Side chains at the interface of a LolA minibinder

The surface this binder covers is a stretch of beta strands and adjoining loops, with a mixture of aromatic, aliphatic, polar and charged side chains. It belongs to our target, the outer membrane lipoprotein carrier protein LolA from Vagococcus.

Target sequence: MKEIFWKNLEDGAVESAELVKFSQFLLSYSSIIETDSTTYTLMVYFTHQGVVREFEIKENEELIFIGRKNRDWWINSDSLSNSQNIDFIDISLTPFTNTLPILFMKNNKIKKEAFPMLFIDVANHKFKIVQQQYTLMGDEVLYENLNSNYSNTLTIDQDNLTLDYPNVFTRLKKESAEN

Starting minibinder, 94 residues: NNSRDSKKKLDRVLFSLILQDLVMFYKDNGGDKDKTAKQILAKYSDFKLPESMVFDGLDKAEAYIKENPDATEFQVADQVLAMSFEDFIAFMNQ

Co-folded model of the target and the binder:
């Protein structure tokens, strides 16, 4: 079990997260994100390759997303046609999900790759497919949104978890997260 | 205490994922339960699942599919989970 804490630099929200290994093949990520007015609960179940099998998002104890993938994605009550090659999600509230394609790339010795991502816009209760490109540069990772030409360089720890995502998220120490 | 409840939740998710794979393999294999059981036992070898538990899950999935031919693999897996979760938890707590 690993505890992780992040701060959203735009709204000041604090995330308290746990990463737990089930087995050699399966991991769980769970977190609570506190804003001034809203509490979010996230759960993501994924493989050591970063491939997502299931996720849940609650907004003030109400389940607003459940996603399950065996072949195509099933999100809430909708099957997403031709989605079997979409392995990773991007949840707008957390830098955690950046770790998923990074795990895949490192396990497969890939330095640069573009991925279709299931982007979850939690605030608007919407999702869409976006194209994102990752470039591994040691402890730095270049992230690019290929639809908007947005880019940013993030830093990662030894477990490929975000340390600094400039102007967006920063890693907290446990004592700072409690203040 | 809270660690027991956390373990039970994780075991439920694990069993759900195993059953989703089981239903998928069963359909891909044209209903061949022996081939499906071998695939499940190999994929989840870390858990050392009893063959009898895997075949019980397959029998329940097969029965539900016959009565509900339009059910998704997730709906089949959720039904088998509801029927078998206590047995799975008893196994995981040995």
């Amino acid at each position: 079990m690993k505890e992780i804490f992040w701060k959203n630099l735009e709204d000041g929200a604090v995330e308290s997260a746990e990463l737990v290994k089930f087995s050699q093949f399966l991991l769980s990520y769970s977190s609570i994100i506190e804003t001034d007015s809203t509490t979010y609960t996230l759960m993501v179940y994924f493989t050591h390759q970063g491939v997502v099998r299931e996720f849940e998002i609650k907004e003030n104890e109400e389940l607003i997303f459940i996603g399950r993938k065996n072949r195509d994605w099933w999100i809430n009550s909708d099957s997403l046609s031709n989605s079997q090659n979409i392995d990773f999600i991007d949840i707008s509230l957390t830098p955690f999900t950046n770790t998923l394609p990074i795990l895949f790339m490192k396990n497969n010795k890939i330095k640069k790759e573009a991925f279709p991502m299931l982007f979850i816009d939690v605030a608007n209760h919407k999702f869409k497919i976006v194209q994102q490109q990752y470039t591994l540069m040691g402890d730095e990772v270049l992230y690019e949104n290929l639809n908007s030409n947005y880019s940013n360089t993030l830093t990662i720890d030894q477990d490929n978890l975000t340390l600094d995502y400039p102007n967006v998220f920063t890693r907290l120490k446990k004592e700072s997260a409690e203040n | 205490n809270n660690s027991r409840d956390s373990k039970k939740k994780l075991d439920r998710v694990l069993f759900s994922l195993i059953l989703q794979d089981l239903v998928m393999f069963y359909k891909d294999n044209g209903g061949d339960k022996d081939k499906t059981a071998k695939q499940i036992l190999a994929k989840y070898s870390d858990f050392k699942l009893p063959e009898s538990m895997v075949f019980d899950g397959l029998d329940k999935a097969e029965a539900y599919i016959k009565e509900n031919p339009d059910a998704t693999e997730f709906q089949v897996a959720d039904q088998v989970l509801a029927m078998s979760f206590e047995d799975f938890i008893a196994f995981m707590n040995q």

Every structure and outcome here comes from computation, with no measurement behind it. Each design is compared with the reference, the best design so far. Target residues are always identified as such, and all others are the binder's.

1. Does F74L improve predicted binding? Prediction: Yes, by a large margin. In helix 4, Phe74 lies against target Arg68, Lys69, Asn70 and Trp74, and leucine keeps all but Lys69. Target Asn70 loses its contacts with Gln20 and Met24 but gains a hydrogen bond to Glu73. The smaller nonpolar side chain may let the helix settle more comfortably. This design becomes the reference.

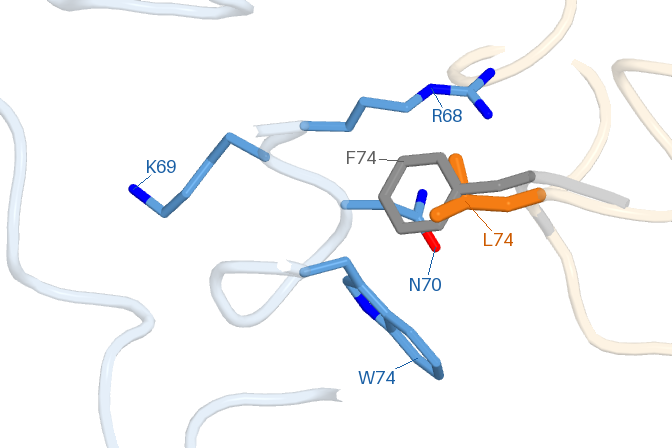
F74L, with the old side chain gray, the new one orange, and target Arg68, Lys69, Asn70 and Trp74 blue. Only one of the repeated predictions is pictured each time, with dashes for its possible hydrogen bonds; the text goes by what most predictions agree on, which may be fewer bonds.

2. Might L17Q be expected to bind more poorly? Prediction: Yes, much more poorly. Leu17, in helix 1, rests on target Leu26 and Arg53, while glutamine reaches only Arg53. Asp21's salt bridge to that arginine and Glu73's hydrogen bond also disappear. A polar amide probably suits this partly greasy spot badly.

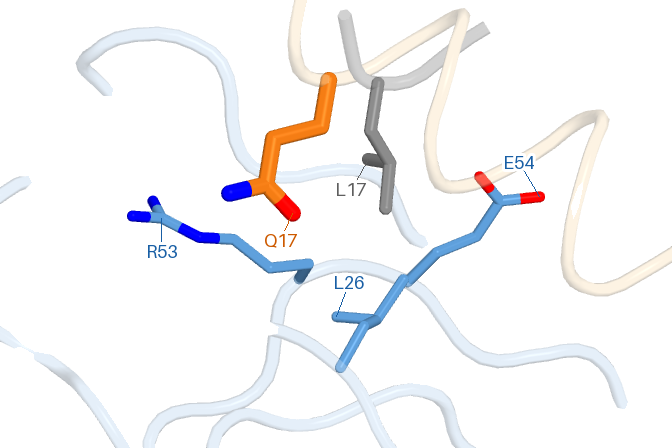
L17Q beside target Leu26, Arg53 and Glu54.

3. What does V13T+F47L do to the interaction? Prediction: Nothing notable; it holds. Threonine, shaped much like valine, keeps position 13 against target Tyr45. Leu47 gives up phenylalanine's contact with target Ser23, and a backbone hydrogen bond appears between Leu17 and target Arg53. We keep neither mutation.

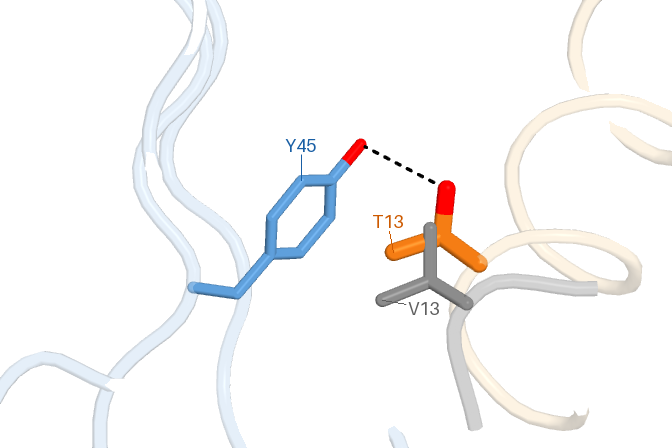
V13T beside target Tyr45.

4. Is K27E+E73W an improvement? Prediction: No, a large regression. Lys27 only grazes target Arg71, but Glu73 forms a salt bridge with it and a hydrogen bond with target Asn70. The variant cannot be placed reliably on LolA. Losing the acid at 73 is a plausible cause, though we cannot separate the two mutations.

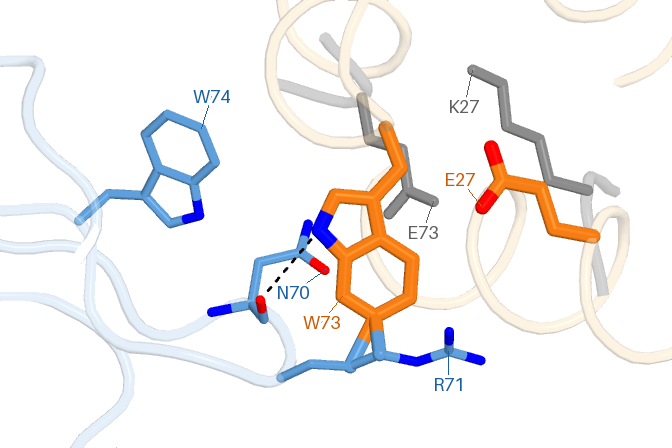
K27E+E73W with target Asn70, Arg71 and Trp74.

5. Should we expect poorer binding from L17F+I89L? Prediction: No; it should bind better. Phe17 keeps target Leu26 and Arg53 and adds target Tyr45 and Glu54, while position 89 makes no lasting contact before or after. The broad ring is a tempting explanation, but neither mutation is tested alone. Both enter the reference.

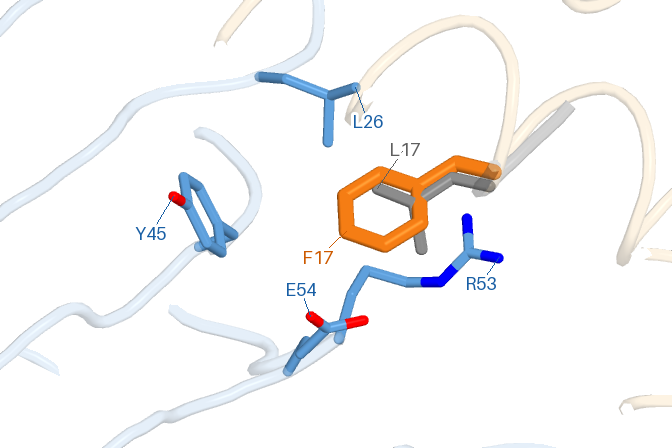
L17F among target Leu26, Tyr45, Arg53 and Glu54.

6. How does Y44Q affect the interaction? Prediction: It stays about the same. Tyr44, in helix 2, merely brushes target Arg53, so little seems lost when glutamine finds no regular partner. Elsewhere, Val13 meets target Phe22 and Asp46 meets target Phe25. Tyrosine stays.

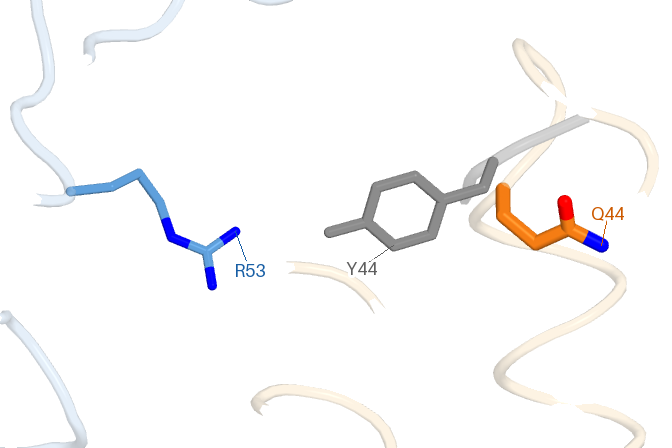
Y44Q near target Arg53.

7. Does F17T improve on the reference? Prediction: No, a regression. Threonine retains target Leu26 but loses target Tyr45, Arg53 and Glu54, and a new salt bridge from Lys9 to target Glu56 does not compensate. Together with the glutamine result, this suggests that position 17 needs nonpolar bulk.

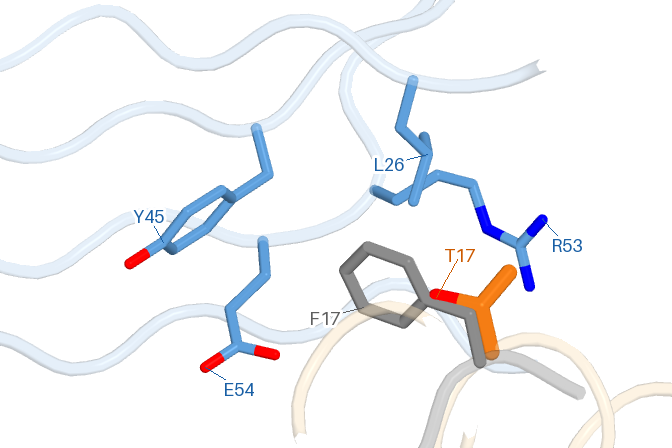
F17T among target Leu26, Tyr45, Arg53 and Glu54.

8. Is E73L expected to weaken binding? Prediction: Yes, greatly. Glu73, in helix 4, pairs with the positive charge of target Arg71 and hydrogen-bonds to target Asn70. Leucine's side chain can do neither and simply leans on that asparagine. This single mutation suggests that the carboxylate matters, in keeping with design 4.

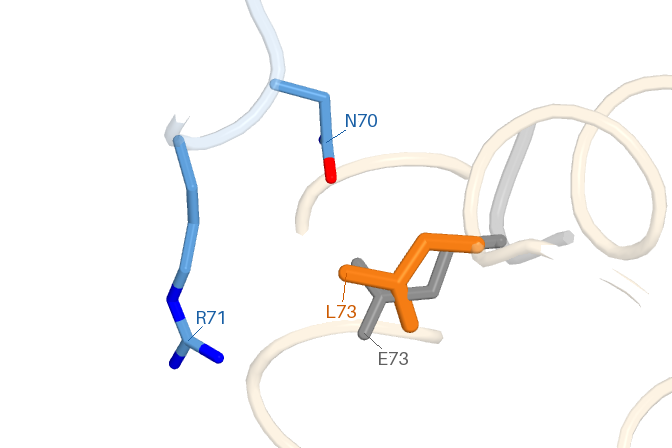
E73L beside target Asn70 and Arg71.

9. What does D78W do to the interaction? Prediction: It loosens it severely. Asp78, further along helix 4, forms a salt bridge with target Arg68. Tryptophan removes the charge and adds bulk, and either could be responsible. With no dependable placement of the variant, its contacts are unknown.

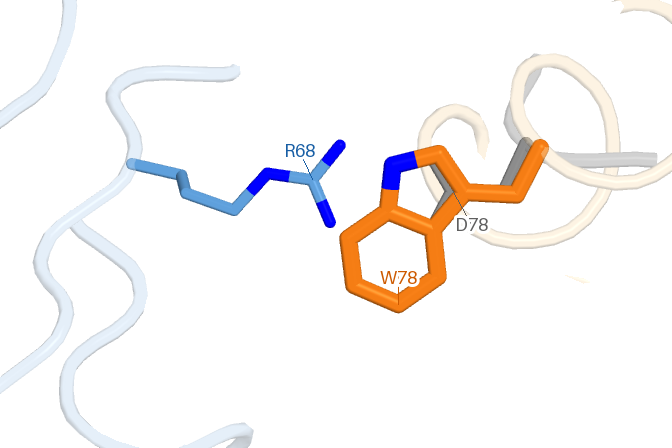
D78W near target Arg68, with the variant laid onto the earlier design's pose.

10. Does D5V represent an improvement? Prediction: Yes. Asp5, in the loop before helix 1, has no stable partner, whereas valine lightly touches target Glu18, Ser28 and Tyr45. Neighbouring Arg4 gains hydrogen bonds to target Ser16 and Glu18, although Glu73 loses its bond to target Asn70. Removing an acid near a target glutamate may let the loop approach. Val5 joins the reference.

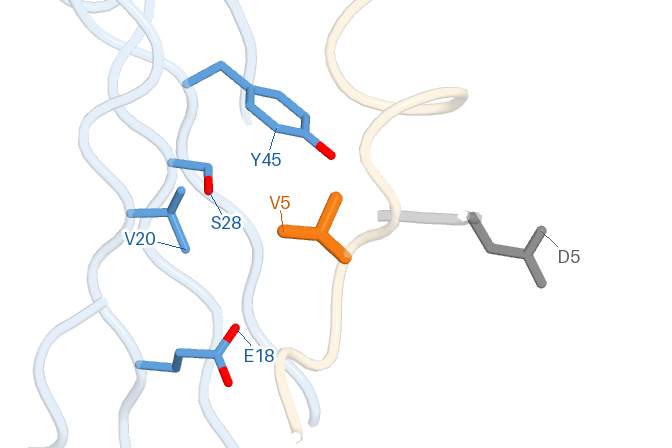
D5V near target Glu18, Val20, Ser28 and Tyr45, with the old binder laid onto the new pose.

11. Might D21N+M24L be expected to bind more poorly? Prediction: Yes, far more poorly. In helix 1, neutral Asn21 loses the salt bridge to target Arg53. Met24 has packing and a backbone hydrogen bond with target Arg71, while Leu24 only skims target Asn70. Leu10 and Val13 also leave target Leu26. Either mutation could be responsible.

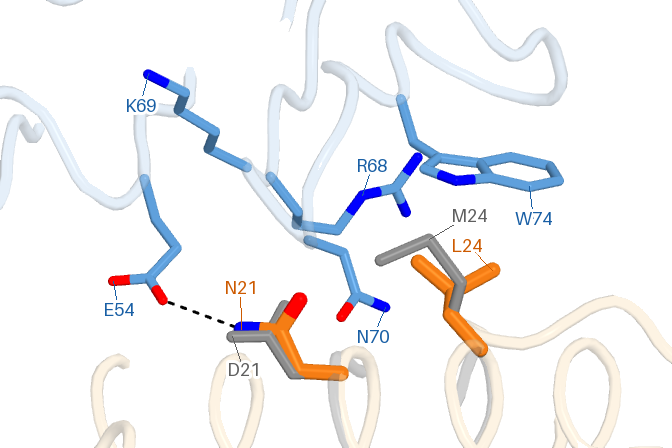
D21N+M24L with target Glu54, Arg68, Lys69, Asn70 and Trp74, the old binder laid onto the new pose.

12. What happens to the interaction with D21W? Prediction: It loosens sharply. Tryptophan trades the salt bridge to target Arg53 for a glancing touch on target Asn70, and Leu10 and Val13 again leave target Leu26. Since both a small and a large neutral replacement accompany this pattern, Asp21's charge probably helps position helix 1.

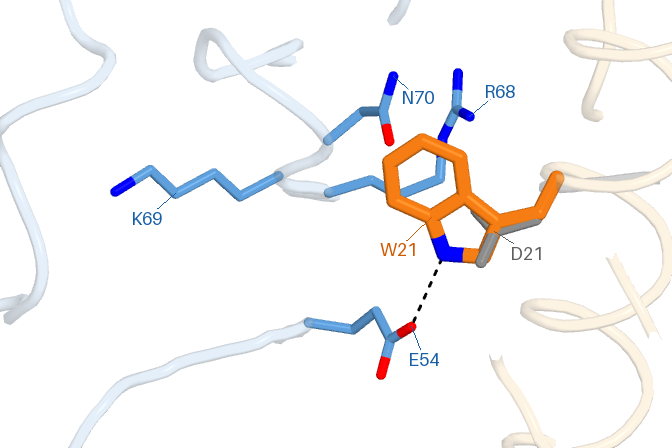
D21W with target Glu54, Arg68, Lys69 and Asn70, the old binder laid onto the new pose.

13. Does D28I improve predicted binding? Prediction: No; it is neither better nor worse. Isoleucine replaces helix 1's salt bridge to target Arg71 with packing against the same residue, and Glu73 regains its hydrogen bond to target Asn70. These gains may offset the lost charge pair. The reference keeps Asp28.

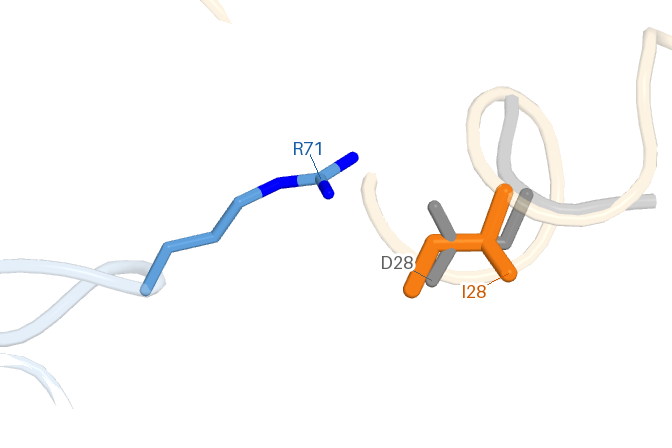
D28I beside target Arg71.

14. Would we expect D11E+F47L to bind less well? Prediction: No; binding should be similar. The longer Glu11 rests on target Phe22, which aspartate hardly reaches. Leu47 loses target Ser23 but keeps target Phe25, so a ring seems optional there. Arg4 gains a salt bridge to target Glu18, without net benefit. Neither mutation is carried forward.

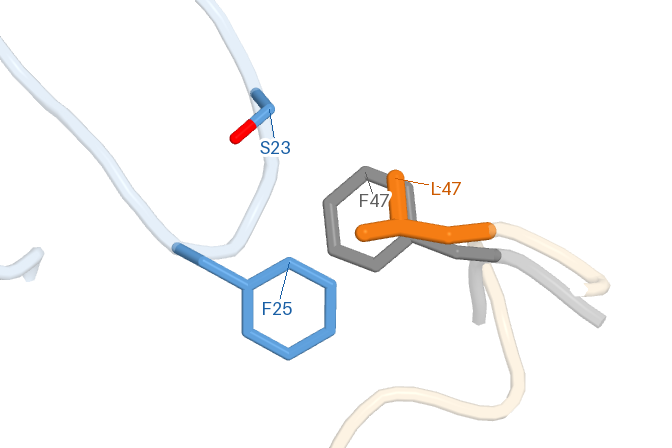
F47L beside target Ser23 and Phe25.

15. What does Y44Q do now that the reference carries Val5? Prediction: Nothing notable; the interaction holds. Here Tyr44 lies against target Phe25, and glutamine gives up that contact. Leu10 and Val13 leave target Leu26, while Val13 picks up target Phe22. The ring appears dispensable in both backgrounds, and the reference stands.

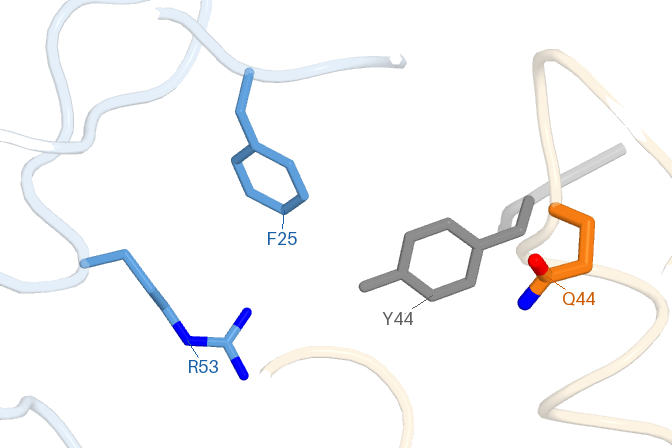
Y44Q near target Phe25 and Arg53.

16. Is L14M an improvement? Prediction: No; it fares about the same. Leu14, in helix 1, contacts target Phe22, and flexible methionine extends to target Phe25 and Leu26 too, while Phe47 loses target Ser23. The wider reach brings no gain, for reasons the contacts leave unclear. Leucine stays.

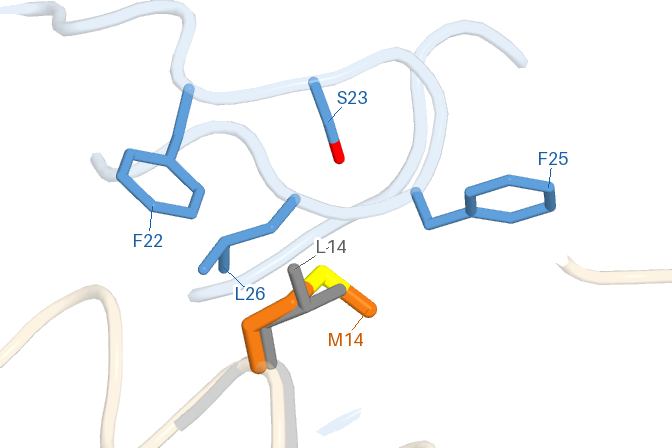
L14M among target Phe22, Ser23, Phe25 and Leu26.

17. Is poorer binding expected of L10G+D46Y? Prediction: No; it should be similar. Leu10 sits on target Phe22 and Leu26, which glycine scarcely meets. Tyr46 exchanges aspartate's hydrogen bond to target Gln24 for faint contacts with target Ser23, Gln24 and Phe25. Val5 now reaches target Phe22, perhaps compensating. We adopt neither mutation.

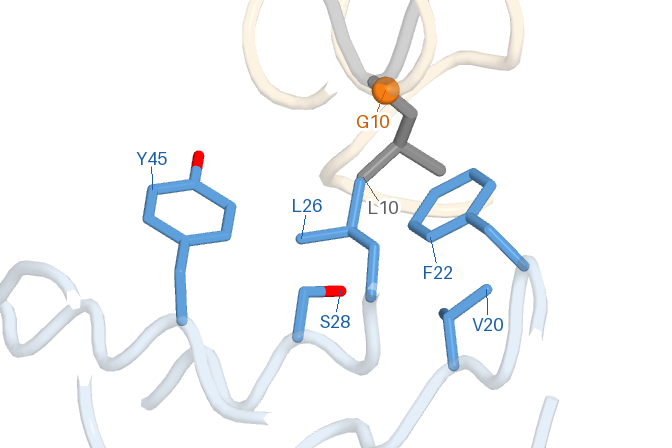
L10G with target Val20, Phe22, Leu26, Ser28 and Tyr45.

18. What does V13I+D21L do to the interaction? Prediction: It loosens it greatly. In the reference, Val13 touches target Leu26 and Tyr45, and Asp21 pairs with target Arg53. The variant's position is too uncertain to describe. Loss of that charge pair would fit designs 11 and 12, though the larger Ile13 may contribute.

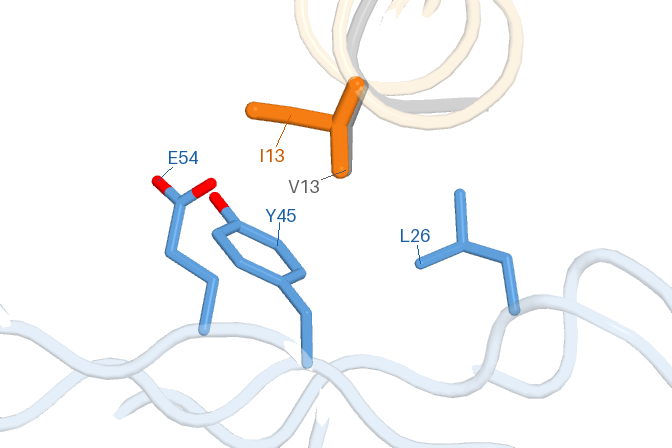
V13I near target Leu26, Tyr45 and Glu54, with the variant laid onto the earlier design's pose.

The best overall is design 10, which carries D5V+L17F+F74L+I89L. Its interface is confidently modelled, and it is predicted to bind far better than the start.

Its sequence: NNSRVSKKKLDRVLFSFILQDLVMFYKDNGGDKDKTAKQILAKYSDFKLPESMVFDGLDKAEAYIKENPDATELQVADQVLAMSFEDFLAFMNQ

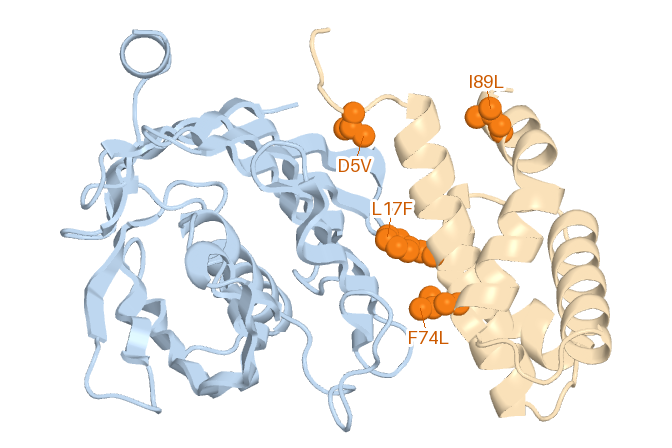
The whole final complex, target pale blue and binder pale orange, with side chains that differ from the start as orange spheres.

What, then, does LolA want from a binder? The predictions favor acids facing its arginines: Asp21 for target Arg53, Glu73 for target Arg71 and Asp78 for target Arg68. They favor a large nonpolar side chain at 17, leucine over phenylalanine at 74 beside target Trp74, and valine over aspartate at 5 near target Glu18. Positions 10, 11, 14, 28, 44, 46 and 47 tolerate the replacements tried, some only in pairs, and 13 accepts threonine. The changes to avoid, on these predictions, are polar side chains such as glutamine or threonine at 17 and uncharged replacements at 21, 73 or 78.